Side-chain changes in a minibinder against a Bacillus DUF4937 protein

The target was a DUF4937 domain-containing protein from Bacillus.

Target sequence: MLIKKIVCETDVANAEVFAQAQSRWGALSRVNGFVKQAGGWRKNADGLFIAEIISVWENRQAYDHFMENEHDRIYEENEQKAAILSIEVMLYEEDEPFIHGLLHHPDIRYEPDWTVVRT

Starting binder: MRIRIIMPINGKTVEIEAEDPEEFKRWIKEQAEKNGISEEELIYYVAKAVPSEFKEIIRELGLQ

Computed backbone of the complex, before any changes:
């Protein structure tokens, strides 16, 4: 399966705005080849607000098709956030037995509104 | 804002890290040469990884 991992640093003033934008991804549930998405805030002591999001796709081809054909329609309202201090994007493949651990990491305080599951 | 992208292209790990459009363009050139792929091909893969808030940078590189 294809994994997209996103790590965002936000400042304290903009964390709620980020969270609200991240909660608006429900349309993914009907995208062909989408499997699930979850995310939340990393538990650390350095005082930064660090969001982690994991998106799971059946394969790279389904993800690429989404990015070419459907992405802009869903992202239009959500992508104009000037509040992010840094962003890291990782794309990699992972076997199904390991997906559960990626979506249930003990260091993450999950936001229920960020969870999307295919219909 | 700082951006970092890590992804496999043709079995090689490509990593790009930049704070501004000029640094981003430099990393594209260096990674394309290092991995033996065209800048256009690398930009194609990067566009599918980059969040849309970097759309202006991608447009300057010819993806939009």
């Amino acid at each position: 399966m294809l994994i997209k991992k996103i790590v965002c640093e936000t400042d304290v003033a903009n964390a709620e705005v980020f969270a609200q934008a991240q909660s608006r991804w429900g349309a993914l549930s009907r995208v062909n080849g989408f499997v699930k998405q979850a995310g939340g805030w990393r538990k650390n002591a350095d005082g930064l607000f660090i969001a982690e999001i994991i998106s799971v796709w059946e394969n790279r081809q389904a993800y690429d098709h989404f990015m070419e054909n459907e992405h802009d329609r869903i992202y239009e309202e959500n992508e104009q956030k000037a509040a992010i201090l840094s962003i890291e994007v990782m794309l990699y493949e992972e076997d199904e037995p390991f997906i559960h651990g990626l979506l249930h990491h003990p260091d993450i305080r999950y936001e229920p509104d960020w969870t999307v599951v295919r219909t | 804002m700082r951006i970092r992208i890590i992804m496999p292209i043709n079995g090689k790990t490509v990593e790009i890290e930049a704070e501004d459009p000029e640094e981003f363009k430099r990393w594209i050139k260096e990674q394309a040469e290092k991995n033996g792929i065209s800048e256009e091909e690398l930009i194609y893969y990067v566009a599918k990884a980059v969040p849309s808030e970097f759309k202006e940078i991608i447009r300057e590189l010819g993806l939009q």

None of these binders was made or tested, and every structure and binding effect described is a computed prediction.

1. Owing to K48L+E56K, the complex was predicted to strengthen, and this variant became the current lead. In binder helix 2, L48 gave up lysine's salt bridges to target D64 and E68 but still rested against both and against target M67, whose nonpolar side chain may suit leucine. Binder P8 gained a backbone hydrogen bond to target R60. Position 56 made no lasting target contact either way, though its share of the gain was not isolated.

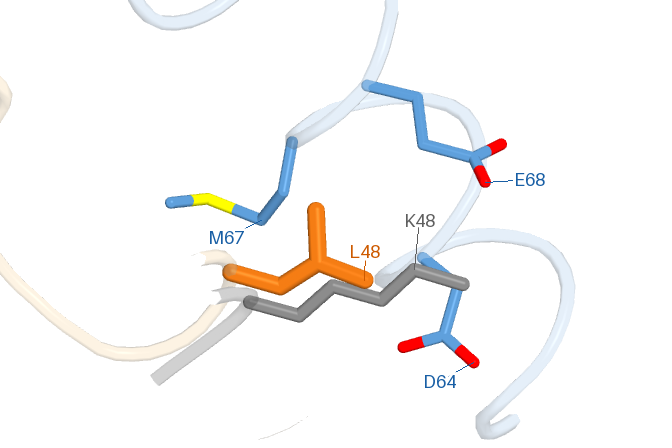
K48L beside target D64, M67 and E68, with the old side chain gray, the new one orange and target residues blue. Here and below, any dashes link polar atoms that lie close in one sampled model; the description keeps to bonds found in a majority of the models.

2. For I6V+S52R, the model indicated about the same binding, so the current lead stayed. In binder strand 1, the shorter V6 kept its backbone pairing but no longer reached target M90. In helix 3, R52 traded serine's hydrogen bond to target D72 for a salt bridge to target E76. Binder L48 also lost its backbone bond to target Y63. Gains and losses may have cancelled.

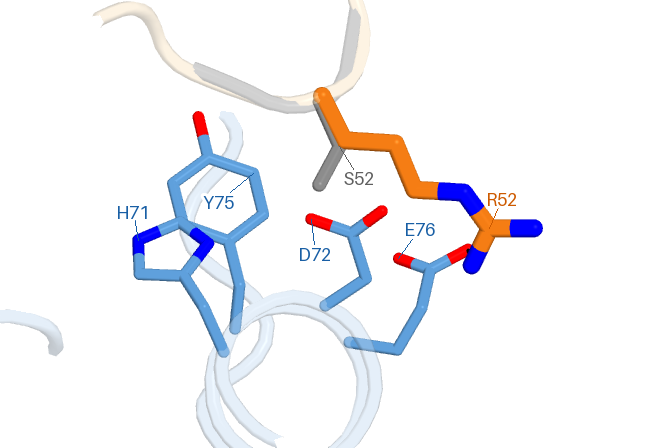
S52R with target H71, D72, Y75 and E76.

3. With R4Y+L48N, predicted association deteriorated sharply, and the variant was dropped. It could not be placed reliably on the target. In the current lead, binder R4 formed a salt bridge with target E88 and binder L48 lay against target M67, so removing both the charge and the nonpolar side chain was plausibly costly.

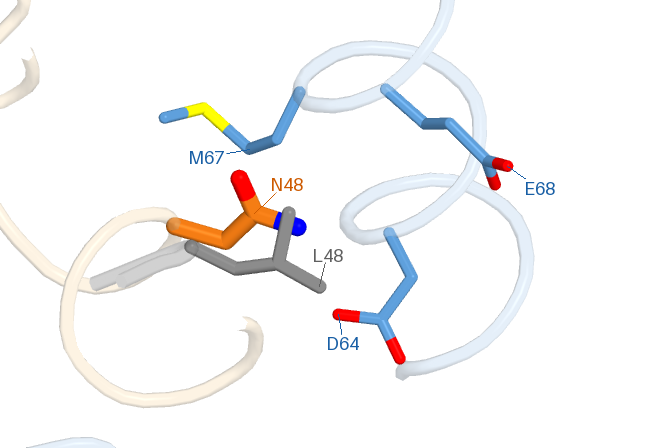
L48N with target D64, M67 and E68.

4. The variant R2F+K55Y was predicted to bind more loosely than the current lead and was set aside. Binder F2 kept its backbone pairing and added contact with target S86, but binder Y55 lost lysine's salt bridge to target D72. Elsewhere, binder F54 met target I87 while binder M1 left target I84. The added packing apparently did not repay these losses.

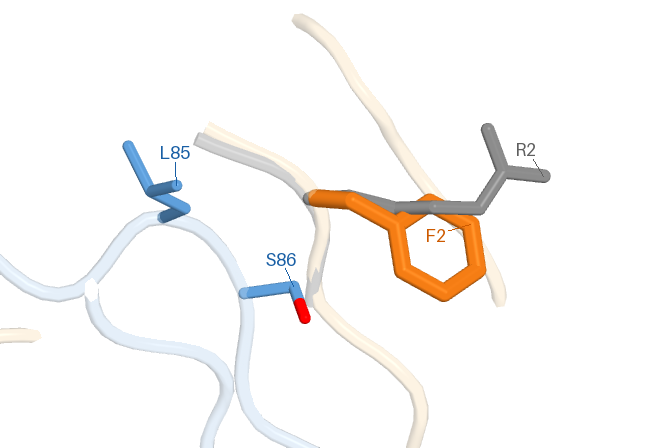
R2F with target L85 and S86.

5. On this prediction, I3T+Y44W made binding much weaker, and neither change was kept. Binder T3 still touched target I87, but brought a polar hydroxyl to a nonpolar contact. Binder W44 lost tyrosine's hydrogen bond to target E68 and only grazed that residue. Either change could have driven the loss.

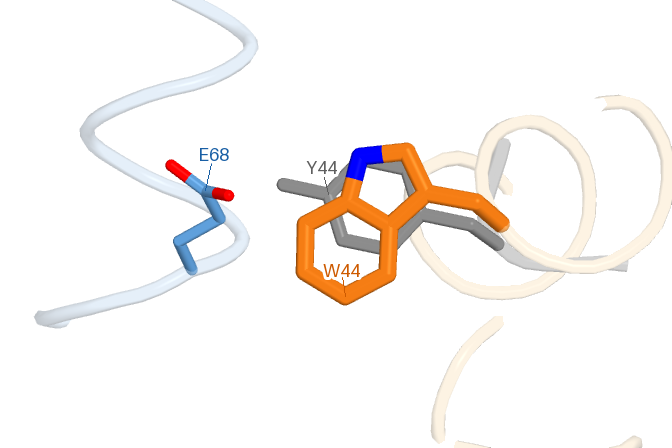
Y44W with target E68.

6. Owing to R4K+L48N, the modelled complex weakened, and the current lead stood. Binder K4 kept the positive charge yet lost the salt bridge to target E88, perhaps for want of arginine's reach. Binder N48 touched target M67 but no longer D64 or E68. Variant 3 shared L48N and fared worse, suggesting that position 4 tolerated lysine better than tyrosine.

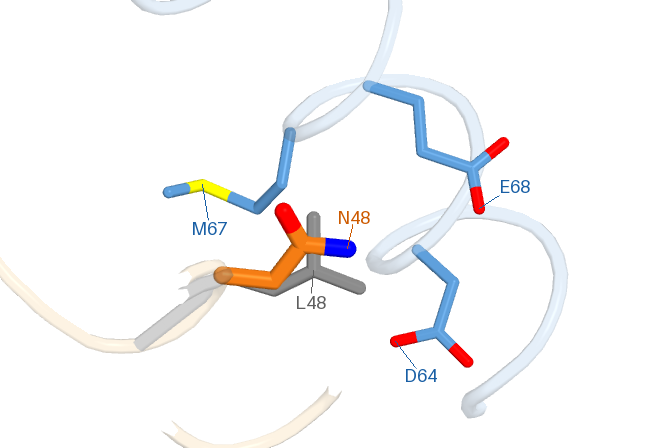
L48N with target D64, M67 and E68.

7. For M7L+P51Y, the model indicated severely impaired binding, and the pair was discarded. No trustworthy bound structure emerged. In the current lead, binder M7 touched target L91, and the binder's loop residue P51 nestled against target Y75 and I87. A bulky tyrosine may have crowded that spot or altered a loop shaped by proline.

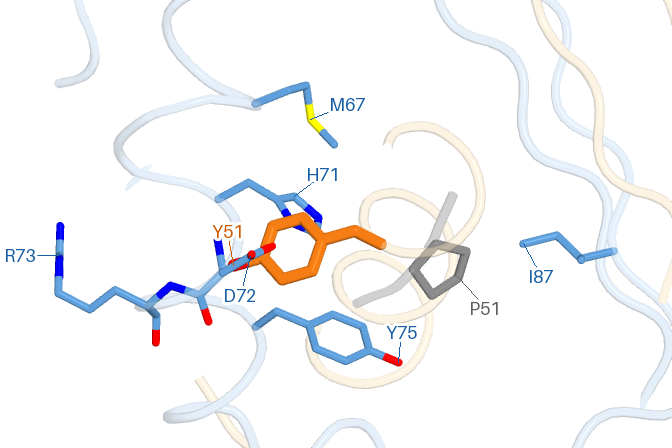
P51Y laid onto the earlier design's pose, with target M67, H71, D72, Y75 and I87.

8. With I3L+L48K, computed association fell steeply, leaving the current lead in place. Binder L3 only brushed target I87, which binder F54 now contacted. Restoring lysine at binder position 48 recovered a salt bridge to target E68 but lost the packing against target M67 and E68. This fitted the idea that nonpolar contact mattered more there than charge pairing.

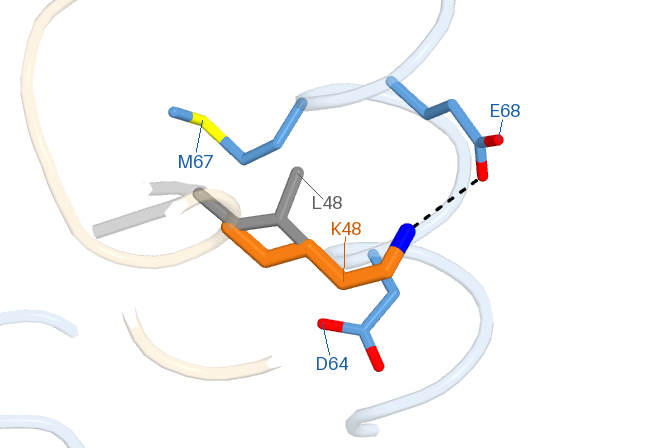
L48K with target D64, M67 and E68.

9. The variant L48A+S52N was modelled as a looser binder than the current lead and was not retained. The small A48 kept contact with target M67 but fell short of D64 and E68. Binder N52 left target D72 and Y75 for target W25, while binder P51 and E53 lost their packing and hydrogen bond, respectively, with target Y75. Both patches may have contributed.

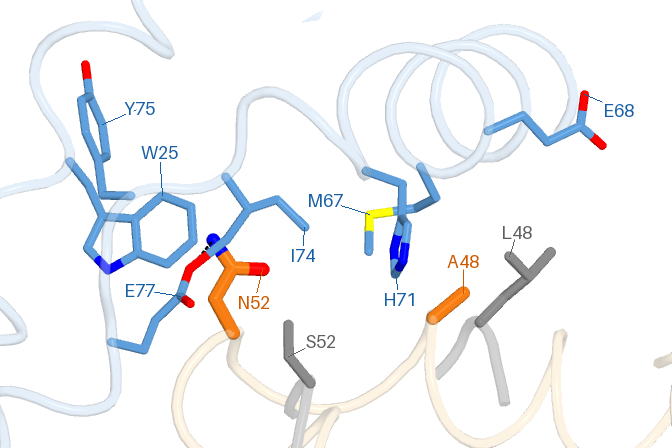
L48A+S52N with target W25, M67, E68, H71 and Y75.

10. On this prediction, I5V+K55R made binding stronger, and the variant became the current lead. Binder position 5 only skimmed target V89 before and after. Binder R55 preserved the salt bridge to target D72, without lysine's packing there. Arginine's broad charged group may suit that aspartate, but the contacts did not clearly explain the gain.

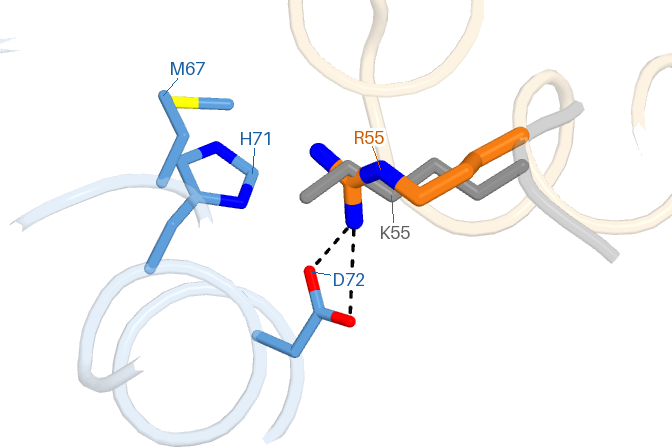
K55R with target M67, H71 and D72.

11. Owing to M1Q+P51Y, the complex was predicted to weaken greatly, and the variant was dropped. Its placement on the target was uncertain. Binder M1 had lain against target I84 and L85, nonpolar partners less suited to glutamine. P51Y also appeared in the similar collapse of variant 7, making it the common suspect, although it was never tried alone.

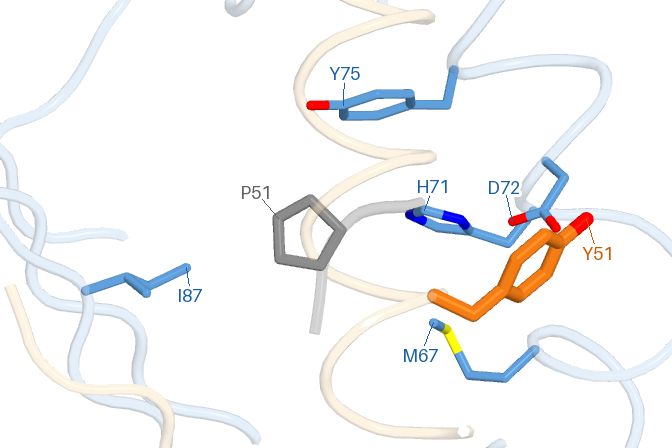
P51Y laid onto the earlier design's pose, with target M67, H71, D72, Y75 and I87.

12. For I3L+N10R, the model indicated improved binding, and both changes entered the current lead. The contacts offered no explanation: binder L3 hardly reached target I87, binder M1 lost target I84, and loop position 10 had no stable target contact before or after. Since I3L was tolerated here, L48K seemed the likelier problem in variant 8, though the backgrounds differed.

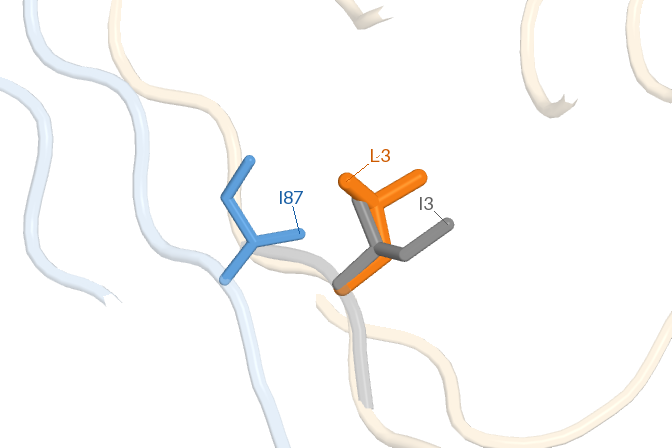
I3L with target I87.

13. With E40L+I58L, predicted association deteriorated markedly, and neither change was kept. These positions, in binder helices 2 and 3, had no persistent target contact in either form. Binder M1 regained target I84 and binder L48 its backbone bond to target Y63, but binder P8 left target L91 and binder A49 lost its backbone bond to target K4. The effect may have been indirect, through the binder's own fold.

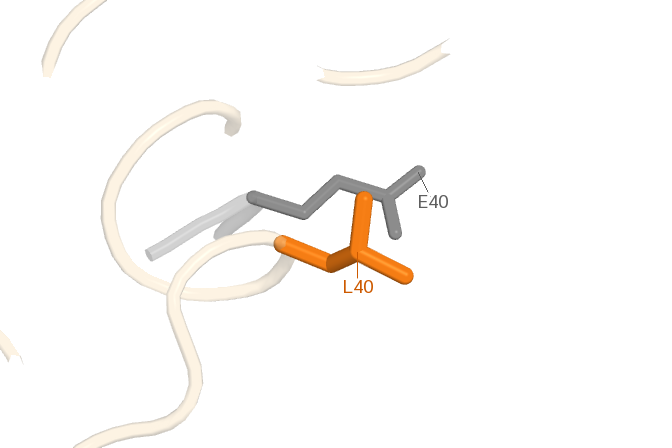
E40L, with no target residue close enough to be drawn.

14. The variant Y45N+I58L was predicted to bind less tightly than the current lead and was set aside. In helix 2, N45 formed a hydrogen bond to target R60, which tyrosine had only grazed. However, hydrogen bonds from binder P8, A49 and E53 to target R60, K4 and Y75, respectively, disappeared. These losses may have outweighed gains elsewhere, such as binder I6 meeting target E88.

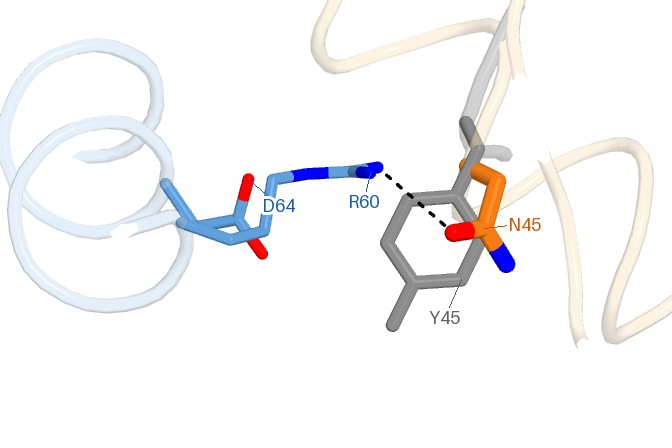
Y45N with target R60 and D64.

15. On this prediction, E40L+Y45N made binding weaker, so the current lead stayed. Binder N45 again bonded to target R60, binder L48 regained its backbone bond to target Y63, and L40 stayed clear of the target. The contacts did not account for the decline. Every pairing of E40L, Y45N and I58L had lost ground, so no single culprit could be named.

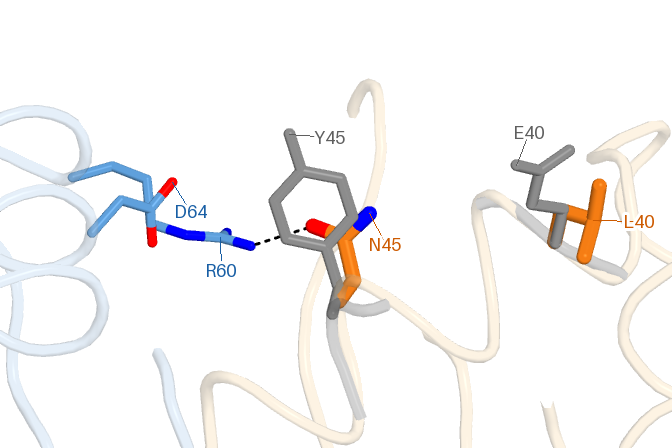
E40L+Y45N with target R60 and D64.

16. Owing to R2E+V5E, the computed complex weakened drastically, and the pair was discarded. No dependable binding arrangement was found. Both changes put negative charge on binder strand 1, which had paired with the target strand carrying E88. Charge repulsion or a destabilized binder strand could have been responsible.

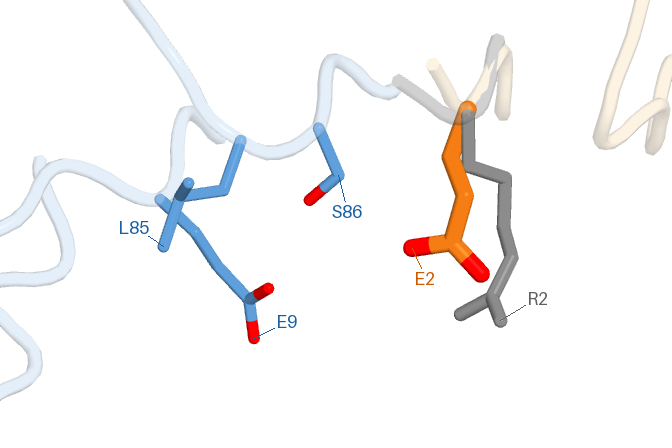
R2E laid onto the earlier design's pose, with target E9, L85 and S86.

17. For M7L+F54I, the model indicated improved binding, and this variant became the current lead. Binder L7 kept methionine's contact with target L91, while the smaller I54 in helix 3 largely withdrew from target I87. Binder M1 regained target I84, and binder S52 swapped packing against target D72 for a hydrogen bond to it and contact with target Y75. Helix 3 may have settled more favorably. The tolerance of M7L here cast further suspicion on P51Y in variant 7.

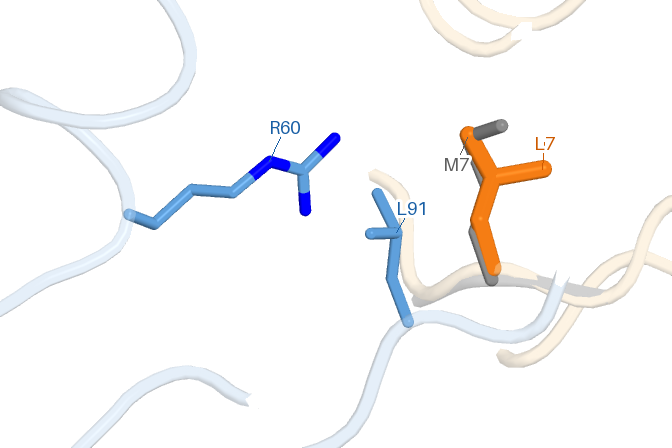
M7L with target R60 and L91.

18. With R2Y+S52M, modelled association deteriorated, and the variant was not kept. Binder Y2 added contact with target S86, while binder M1 lost target L85. Binder M52 spread across target D72, Y75 and E76 but gave up serine's hydrogen bond to D72. Other gains, including a hydrogen bond from binder R55 to target H71, apparently did not compensate.

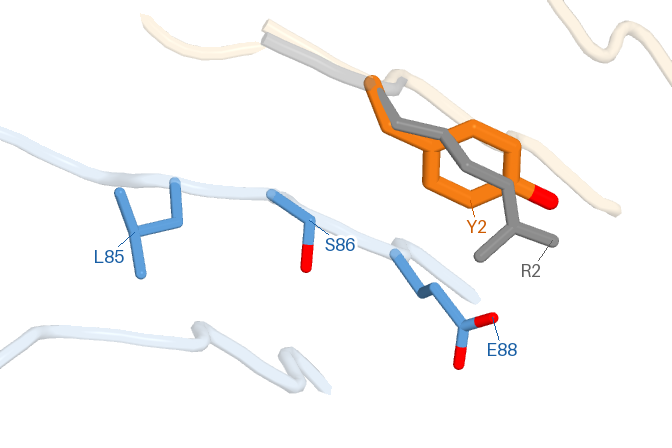
R2Y with target L85, S86 and E88.

The best design overall was variant 17, which carried I3L+I5V+M7L+N10R+K48L+F54I+K55R+E56K. It was predicted to bind far better than the starting binder, with a confidently modelled interface.

Final binder: MRLRVILPIRGKTVEIEAEDPEEFKRWIKEQAEKNGISEEELIYYVALAVPSEIRKIIRELGLQ

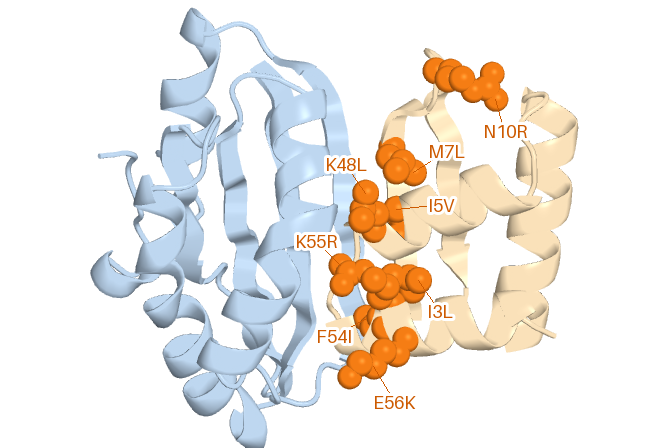
The whole final complex, with the target pale blue, the binder pale orange and side chains that differ from the start as orange spheres.

The predictions favored a binder strand whose backbone at positions 2, 4 and 6 paired with target L85, I87, V89 and L91. Along it, they favored arginine at 4 for target E88, and nonpolar side chains at 1, 6, 7 and 8 to cover target I84, L85, M90 and L91. Against the target's helical surface, they favored binder tyrosine at 44 for target E68, leucine at 48 over target M67, proline at 51 against target Y75 and I87, and a small hydrogen-bonding serine at 52 and arginine at 55 for target D72.

Because changes came in pairs, these preferences remained inferences. With that caution, the predictions argued against aromatic residues at binder positions 2, 51 and 55, acidic substitutions in strand 1, polar or very small residues at 48, and combined changes at 40, 45 and 58, even though those positions lay at or beyond the edge of the interface.